A nanobody against a VRR-NUC domain-containing protein

The site on this VRR-NUC domain-containing protein is chemically mixed. Its helices set lysines, an aspartate and an asparagine beside leucines and a tyrosine, so a binder has to cover hydrophobic surface while accommodating groups that are costly to take out of water. All structures and binding effects here are computed, and none has been measured.

The target sequence is MRHLEDNLQKSIIKYWDLKYPKWKKRLACVPNGGKRNAIEAAKFKQMGVRAGFPDLILLIPNKFYPFCGIELKIKTGRQSEHQKEYQKEFESIGAKYVVVRSLDEFIKVVNDYLKYV

The starting nanobody is QVQLQESGGGLVQAGGSLRLSCAVSGIIFSAYHFYWYRQAPGKQRELVAIIISTGTTIYADSAKGRFTISRDNTKNTVYLQMDNLKPEDTAVYYCNALAGDRDYWGQGTQVTVSS

Structure prediction before any mutation:
């Protein structure tokens, strides 16, 4: 289940780095998932890892938004309650939040976003 | 069970052309994106071109205008047409796909461009 989202994320990063090498640092992963034992999970929570934070952040401002949070889901996946809360947090400060389910969808969303840079 | 097999490499003079092929089996070809990488001696493997499942292509700066990635969904084959070859294009070229939870790589095909 998480494996398919990891492949989607890898494909997105491969696309981004090839298409926008000058902006490589503008798209970055927020590692808030993965397998952790209970001790590691407690430590990361104490260090500020927050459930539901978007998988990727696009740090490019455009005419309408200061940045874009990107949540990755496979076809049948739904936002968790924590992810819905983070969507509200992003939107409350005027940031864009998107759910992306394929590389094609990512390309369309980013092309539209970058039109207003 | 996923298999990628490159062919079409060889020795060519600068300014010449080669067409690489990557035969793919073990997946539903039309649903996947494919990648060409290359690795010159003593260098890190580098991404050269992407073709996504819908046919959109993306190229490294070093390949733009000279290389063309394409796919034939009826033959389950990915191609890299390389024109106006330069000695710095000398490398082993690899076909790659992300399927299931893994990267799959072909064995590679050698391209050698003499001046």
């Amino acid at each position: 289940m998480r494996h398919l989202e990891d492949n989607l994320q890898k494909s997105i990063i491969k696309y981004w780095d090839l298409k926008y090498p000058k902006w490589k640092k503008r798209l970055a992963c927020v590692p808030n998932g993965g397998k952790r034992n209970a001790i590691e999970a407690a430590k990361f929570k104490q260090m500020g890892v927050r459930a539901g934070f978007p998988d990727l952040i696009l740090l490019i401002p455009n005419k309408f938004y200061p940045f874009c949070g990107i949540e990755l889901k496979i076809k049948t996946g739904r936002q968790s309650e924590h992810q819905k809360e983070y969507q509200k947090e992003f939107e409350s400060i005027g940031a864009k939040y998107v759910v992306v389910r394929s590389l094609d969808e990512f390309i369309k969303v980013v092309n539209d976003y970058l039109k207003y840079v | 069970q996923v298999q990628l097999q490159e062919s079409g490499g060889g020795l060519v003079q600068a300014g010449g052309s080669l067409r690489l092929s990557c035969a793919v089996s073990g997946i539903i070809f039309s649903a996947y994106h494919f990648y060409w990488y290359r690795q010159a001696p003593g260098k890190q493997r580098e991404l050269v071109a992407i073709i996504i499942s819908t046919g959109t292509t993306i190229y490294a700066d070093s390949a733009k205008g000279r290389f063309t990635i394409s796919r034939d969904n009826t033959k389950n084959t990915v191609y890299l047409q390389m024109d106006n070859l330069k000695p710095e294009d000398t490398a082993v070229y690899y076909c790659n796909a992300l399927a299931g939870d893994r990267d799959y790589w072909g064995q590679g095909t050698q391209v050698t461009v003499s001046s």

Numbering is sequential along each chain, with no antibody scheme. At the start, the nanobody surrounds target Lys14: Tyr35, Leu47 and Leu98 pack against it, Tyr37 and Asn96 hydrogen-bond to it, and Asp103 forms a salt bridge. CDR2 stretches from target Tyr15, Leu18 and Lys19 to Leu103 and Asp104, while CDR3 reaches target His3 and Asn7. Each step mutates the best nanobody so far, called the template.

The first step changes histidine 33 to phenylalanine, tyrosine 35 to tryptophan, isoleucine 52 to asparagine and isoleucine 58 to methionine. It ranks far worse. In the template, His33 and Ile52 rest on target Leu103, Tyr35 on Lys14, and Ile58 on the patch around Leu18. The variant has no reliable predicted pose, and with so many contacts altered, no single mutation can be blamed.

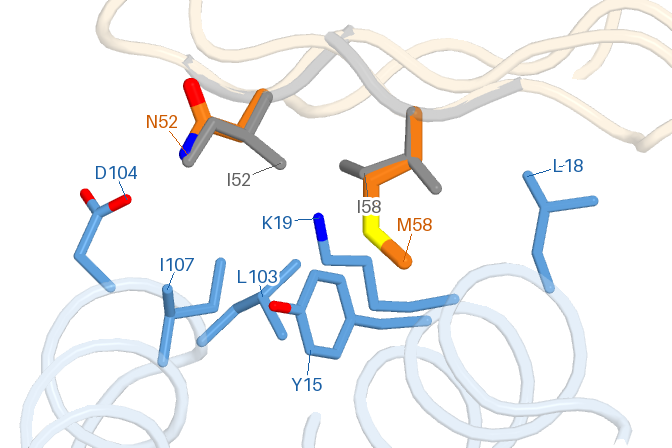
Isoleucine 58 to methionine and isoleucine 52 to asparagine, overlaid on the earlier pose near target Leu18 and Leu103, with old side chains gray, new ones orange and target residues blue. Throughout, dashed lines are the polar contacts of just the one model drawn; the text goes by what most predictions agree on, which may be fewer bonds.

Changing only histidine 33 to tyrosine is disfavored by the calculation. The histidine lies against target Leu103, whereas the tyrosine variant cannot be placed confidently. The larger ring may fit poorly, which would also be consistent with the phenylalanine tried before.

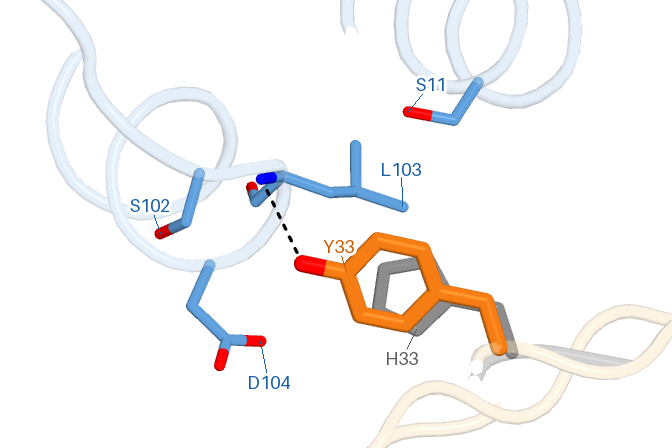
Histidine 33 to tyrosine, with target Ser11, Leu103 and Asp104.

In CDR3, glycine 100 to tyrosine is predicted to diminish binding greatly. The glycine backbone hydrogen-bonds to target Asn7, and the variant has no dependable pose. A bulky ring might crowd this turn or change its shape.

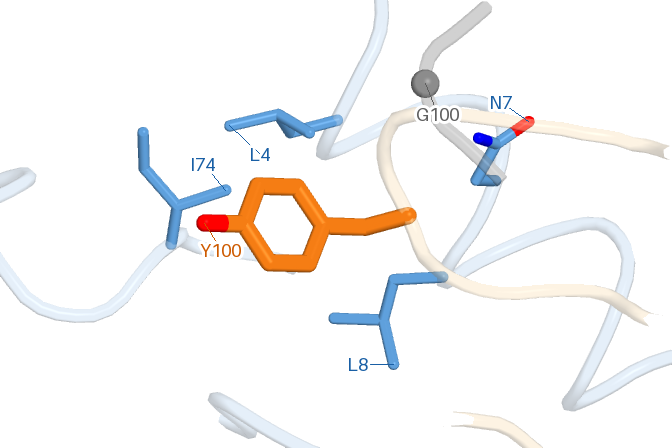
Glycine 100 to tyrosine, laid onto the earlier pose beside target Leu4, Asn7 and Ile74.

The next step combines tyrosine 35 to methionine, isoleucine 58 to phenylalanine, aspartate 101 to tyrosine and arginine 102 to serine. Predicted affinity is much lower. Binder Arg102 has no steady partner, but the others touch target Lys14, the Leu18 patch and His3, respectively. The new geometry is too uncertain to show which change matters.

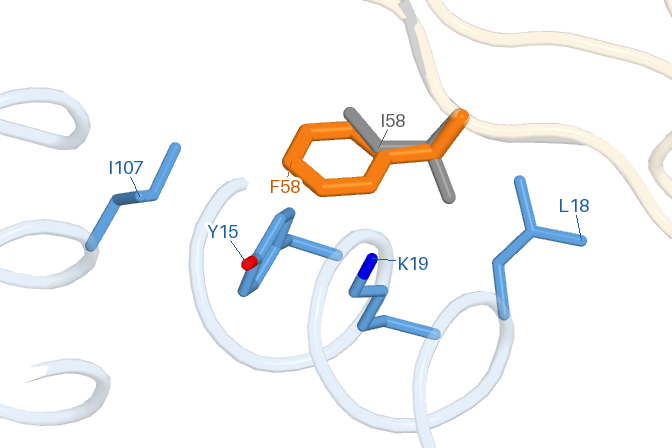
Isoleucine 58 to phenylalanine, laid onto the earlier pose by target Tyr15, Leu18 and Lys19.

Tyrosine 35 to aspartate, made alone, ranks far worse. An aromatic ring can lie along the hydrocarbon stem of target Lys14, and a short carboxylate offers little such surface. No trustworthy pose emerges, but the result suggests that opposite charge does not replace packing here. The starting design remains the template.

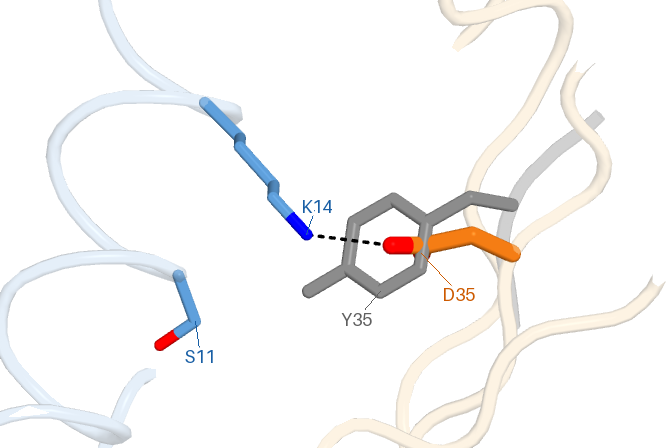
Tyrosine 35 to aspartate, with target Ser11 and Lys14.

In CDR2, threonine 54 to serine ranks far better and becomes the template. Threonine both hydrogen-bonds to target Asp104 and packs against it, while serine keeps only the hydrogen bond. The two differ by a methyl group, so a plausible reading is that this methyl crowds the carboxylate or screens it from water.

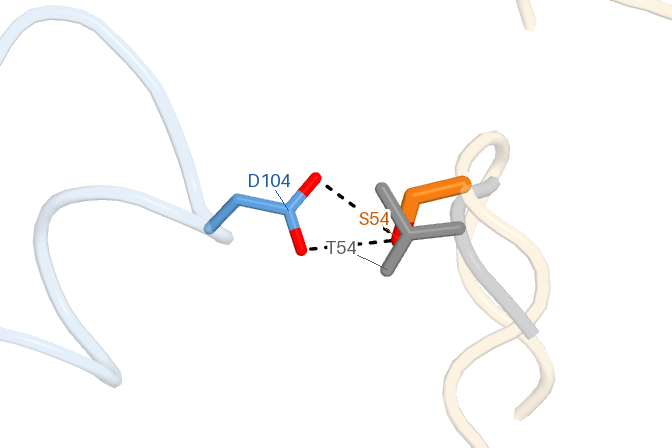
Threonine 54 to serine beside target Asp104.

Isoleucine 58 to valine is predicted to boost binding, and it is carried forward. Both residues contact target Tyr15, Leu18 and Lys19, so the contacts alone do not explain the gain. Valine keeps the beta branch with one carbon fewer and may settle more easily on this patch.

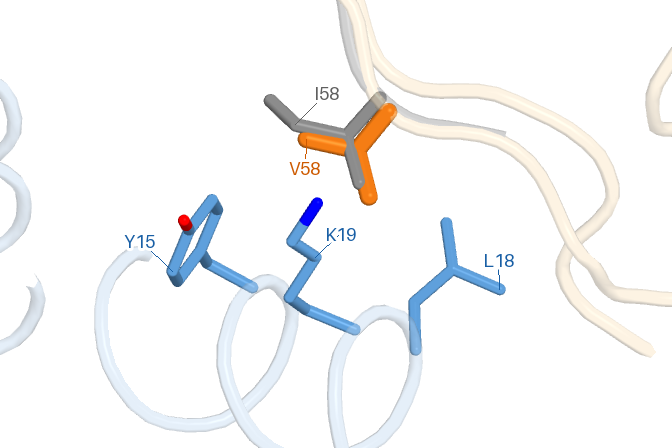
Isoleucine 58 to valine, with target Tyr15, Leu18 and Lys19.

Serine 54 to methionine, threonine 56 to isoleucine, leucine 98 to histidine and aspartate 101 to threonine come together, and the calculation strongly disfavors them. Methionine lacks the hydroxyl that bonds to target Asp104. The step also replaces the leucine lying on target Lys10 and Lys14 and the aspartate against His3. Any of these could contribute, and there is no reliable pose to decide among them.

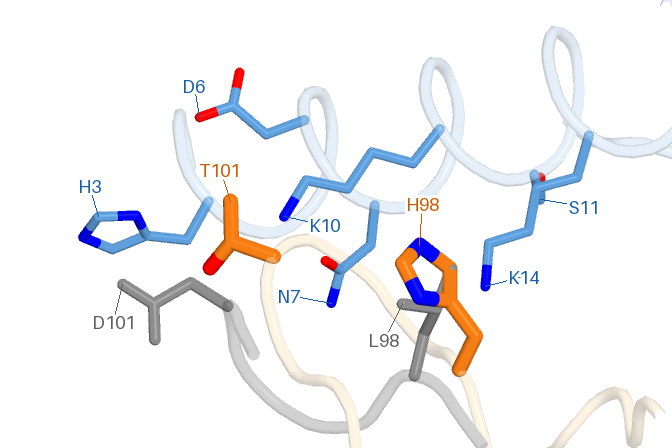
Leucine 98 to histidine and aspartate 101 to threonine, overlaid on the earlier pose near target His3, Lys10 and Lys14.

With tyrosine 59 to phenylalanine, glycine 100 to alanine and arginine 102 to aspartate, predicted affinity is lower, so the template stands. Binder Phe59 grazes target Leu18 as the tyrosine does. Ala100 keeps the backbone bond to target Asn7 and adds packing on Leu4, while Asp102 brushes Asn7. Elsewhere in CDR3, Ala99 gains a backbone bond to target Asn7, Asp101 shifts from target His3 to Leu4, and the Asp103 salt bridge moves from target Lys14 to Lys10. This rearrangement shows no clear cause for the loss.

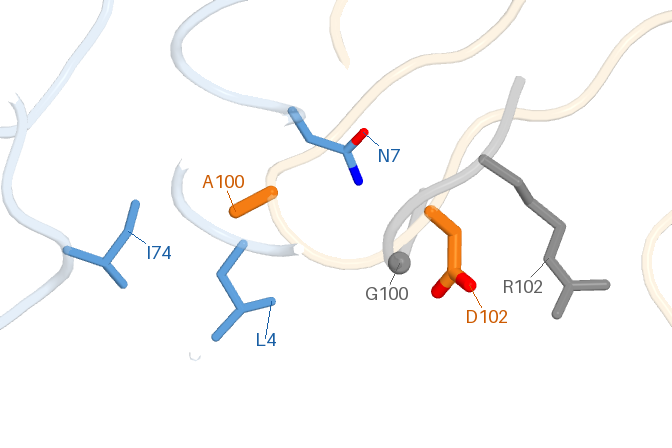
Glycine 100 to alanine and arginine 102 to aspartate near target Leu4 and Asn7, with the old binder laid onto the new pose.

Tyrosine 59 to phenylalanine and arginine 102 to aspartate return, now with threonine 56 to isoleucine and alanine 99 to glycine. This set ranks better, and all four enter the template. Ile56 keeps a light touch on target Asp104 and extends it to Ile107, a suitable hydrophobic neighbor. Phe59 still skims target Leu18, and Gly99 and Asp102 skim Asn7. Binder Asp101 gains a backbone bond to target Asn7, while Ile50 loses its packing on target Tyr15. The salt bridge again moves from target Lys14 to Lys10, so that switch alone cannot explain why this step and the previous one differ.

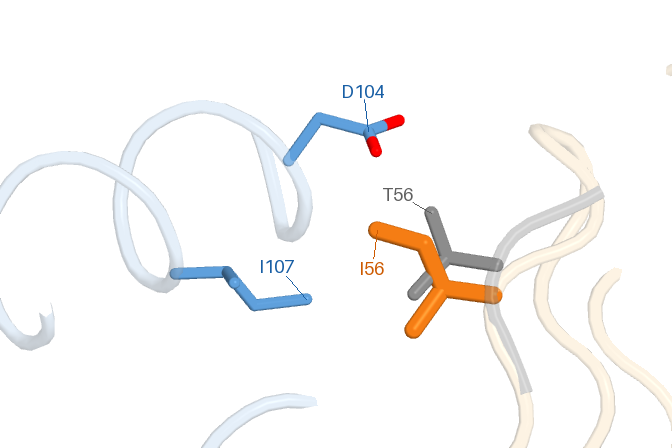
Threonine 56 to isoleucine, with target Asp104 and Ile107.

Isoleucine 52 to valine, serine 53 to aspartate and glycine 99 to proline leave the ranking about the same and are not kept. Val52 still covers target Leu103, Pro99 packs against target Asn7, and Ile50 regains target Tyr15. However, Asp53 puts a negative charge near target Asp104. The binder also loses the Asn96 bond to target Lys14, along with Leu98 packing and the Gly100 backbone bond at target Asn7. Gains and losses may cancel.

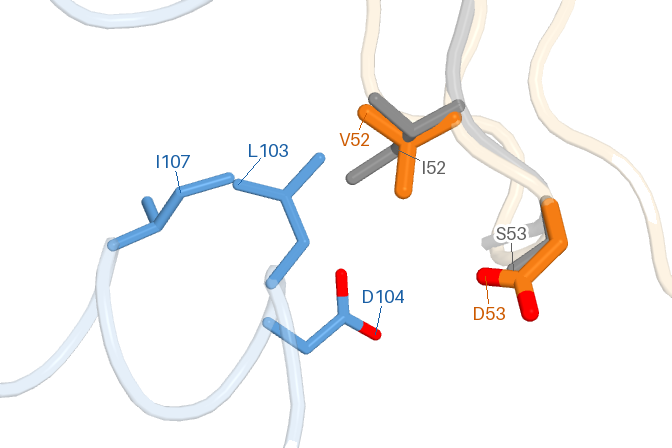
Isoleucine 52 to valine and serine 53 to aspartate, with target Leu103, Asp104 and Ile107.

Tyrosine 35 to glutamate, isoleucine 52 to methionine and leucine 98 to glutamate are predicted to diminish binding sharply. The template's Tyr35 and Leu98 both pack against target Lys14, and Ile52 against Leu103. The variant's placement is uncertain. As with aspartate at 35, carboxylates may be poor substitutes for nonpolar packing, though the methionine could also contribute.

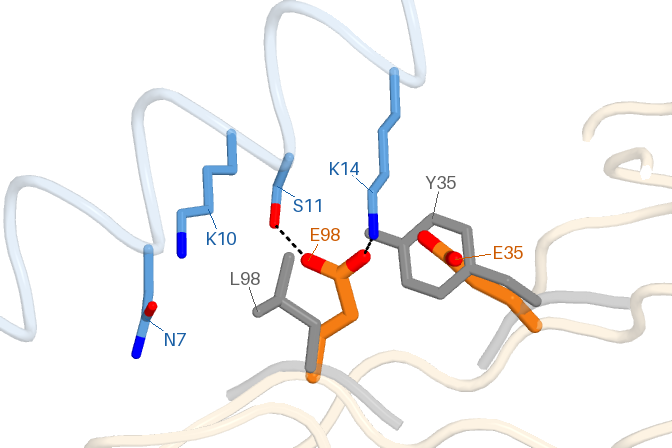
Leucine 98 and tyrosine 35 each changed to glutamate, with target Asn7, Lys10, Ser11 and Lys14.

Serine 54 to tyrosine ranks far worse. The ring packs against target Asp104, but the hydrogen bond is gone, presumably because the hydroxyl now sits too far from the backbone. Together with the threonine comparison, this suggests that the carboxylate suits a small donor with little extra bulk.

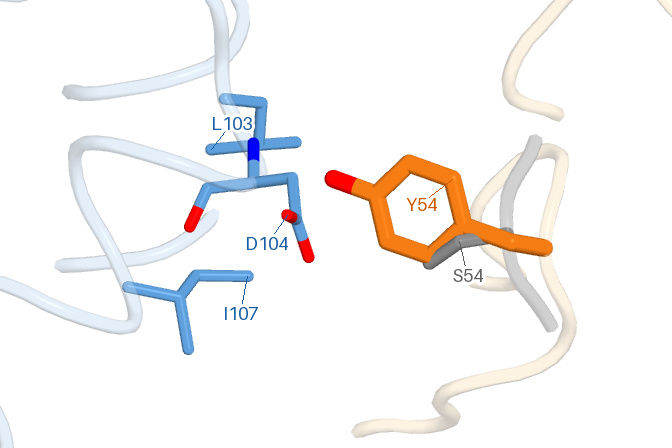
Serine 54 to tyrosine, with target Leu103, Asp104 and Ile107.

Glycine 100 to alanine, by itself, leaves predicted affinity essentially unchanged and is not retained. The residue trades its backbone bond to target Asn7 for glancing contacts with His3, Leu4 and Asn7. Another backbone bond to Asn7 passes from binder Asp101 to Asp102. The loop apparently accommodates a methyl group more readily than the ring tried earlier.

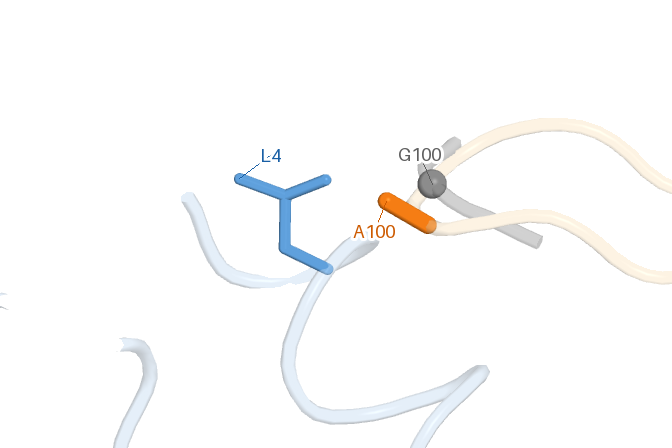
Glycine 100 to alanine beside target Leu4.

Isoleucine 52 to threonine, glycine 100 to alanine and aspartate 103 to glutamate are together favored by the calculation and give the new template. Thr52 preserves packing on target Leu103, and the backbone bonds to target Asn7 rearrange as in the preceding step. Binder Glu103, longer by a methylene, forms salt bridges with target Lys10 and Lys14, where aspartate reaches only Lys10. Since the alanine is neutral alone, that reach is an attractive explanation, but its effect cannot be separated from the threonine's.

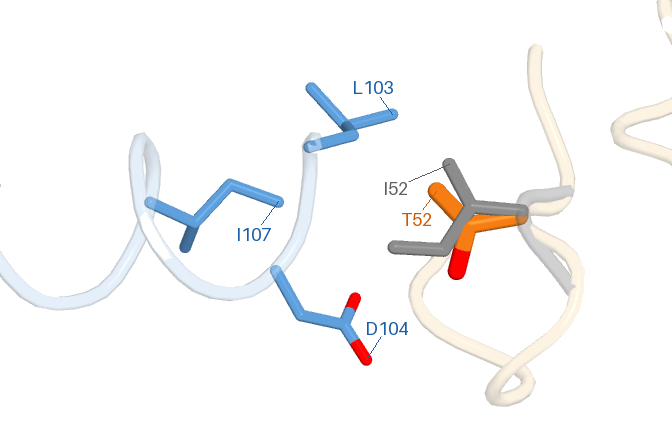
Isoleucine 52 to threonine, with target Leu103, Asp104 and Ile107.

Valine 58 to methionine ranks worse, so valine stays. The partners are still target Tyr15, Leu18 and Lys19, which leaves the loss unexplained by contacts. Valine also outranks isoleucine, suggesting that extra length and flexibility carry a cost here.

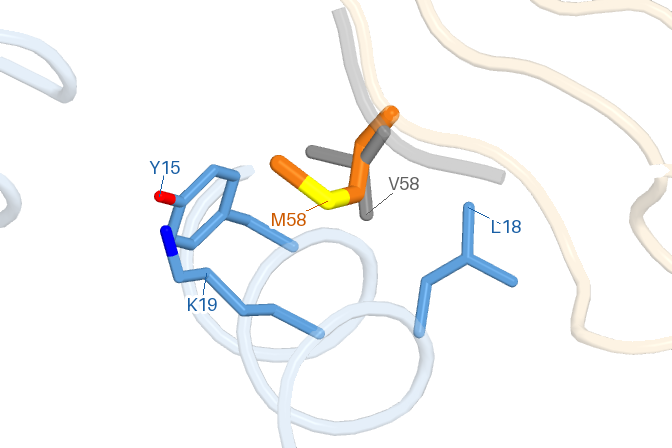
Valine 58 to methionine, with target Tyr15, Leu18 and Lys19.

The best design overall carries Thr52, Ser54, Ile56, Val58, Phe59, Gly99, Ala100, Asp102 and Glu103. It ranks far better than the start, and its interface is predicted with confidence.

Its sequence is QVQLQESGGGLVQAGGSLRLSCAVSGIIFSAYHFYWYRQAPGKQRELVAIITSSGITVFADSAKGRFTISRDNTKNTVYLQMDNLKPEDTAVYYCNALGADDEYWGQGTQVTVSS

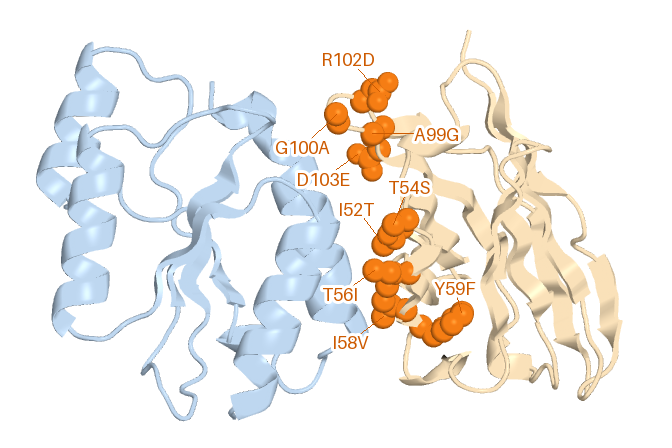
The final complex, with the target pale blue, the nanobody pale orange and side chains that differ from the start as orange spheres.

Against this target, the predictions favor a binder that encloses target Lys14, with Tyr35, Leu47 and Ile50 packing along it and Tyr37 and Asn96 supplying hydrogen bonds. In the preferred CDR3, Leu98 lies on the same helix, backbone groups bond to target Asn7, and Glu103 reaches target Lys10 and Lys14, although that glutamate is never tested alone. The clearest preferences are in CDR2: a small hydroxyl at 54 for target Asp104, and a compact branched side chain at 58 for target Tyr15, Leu18 and Lys19. Modestly sized residues at binder 33 and 52 cover target Leu103.

The predictions disfavor tyrosine at binder 33, 54 or 100, longer side chains at 58, and an acid in place of the ring at 35, even with a target lysine beside it.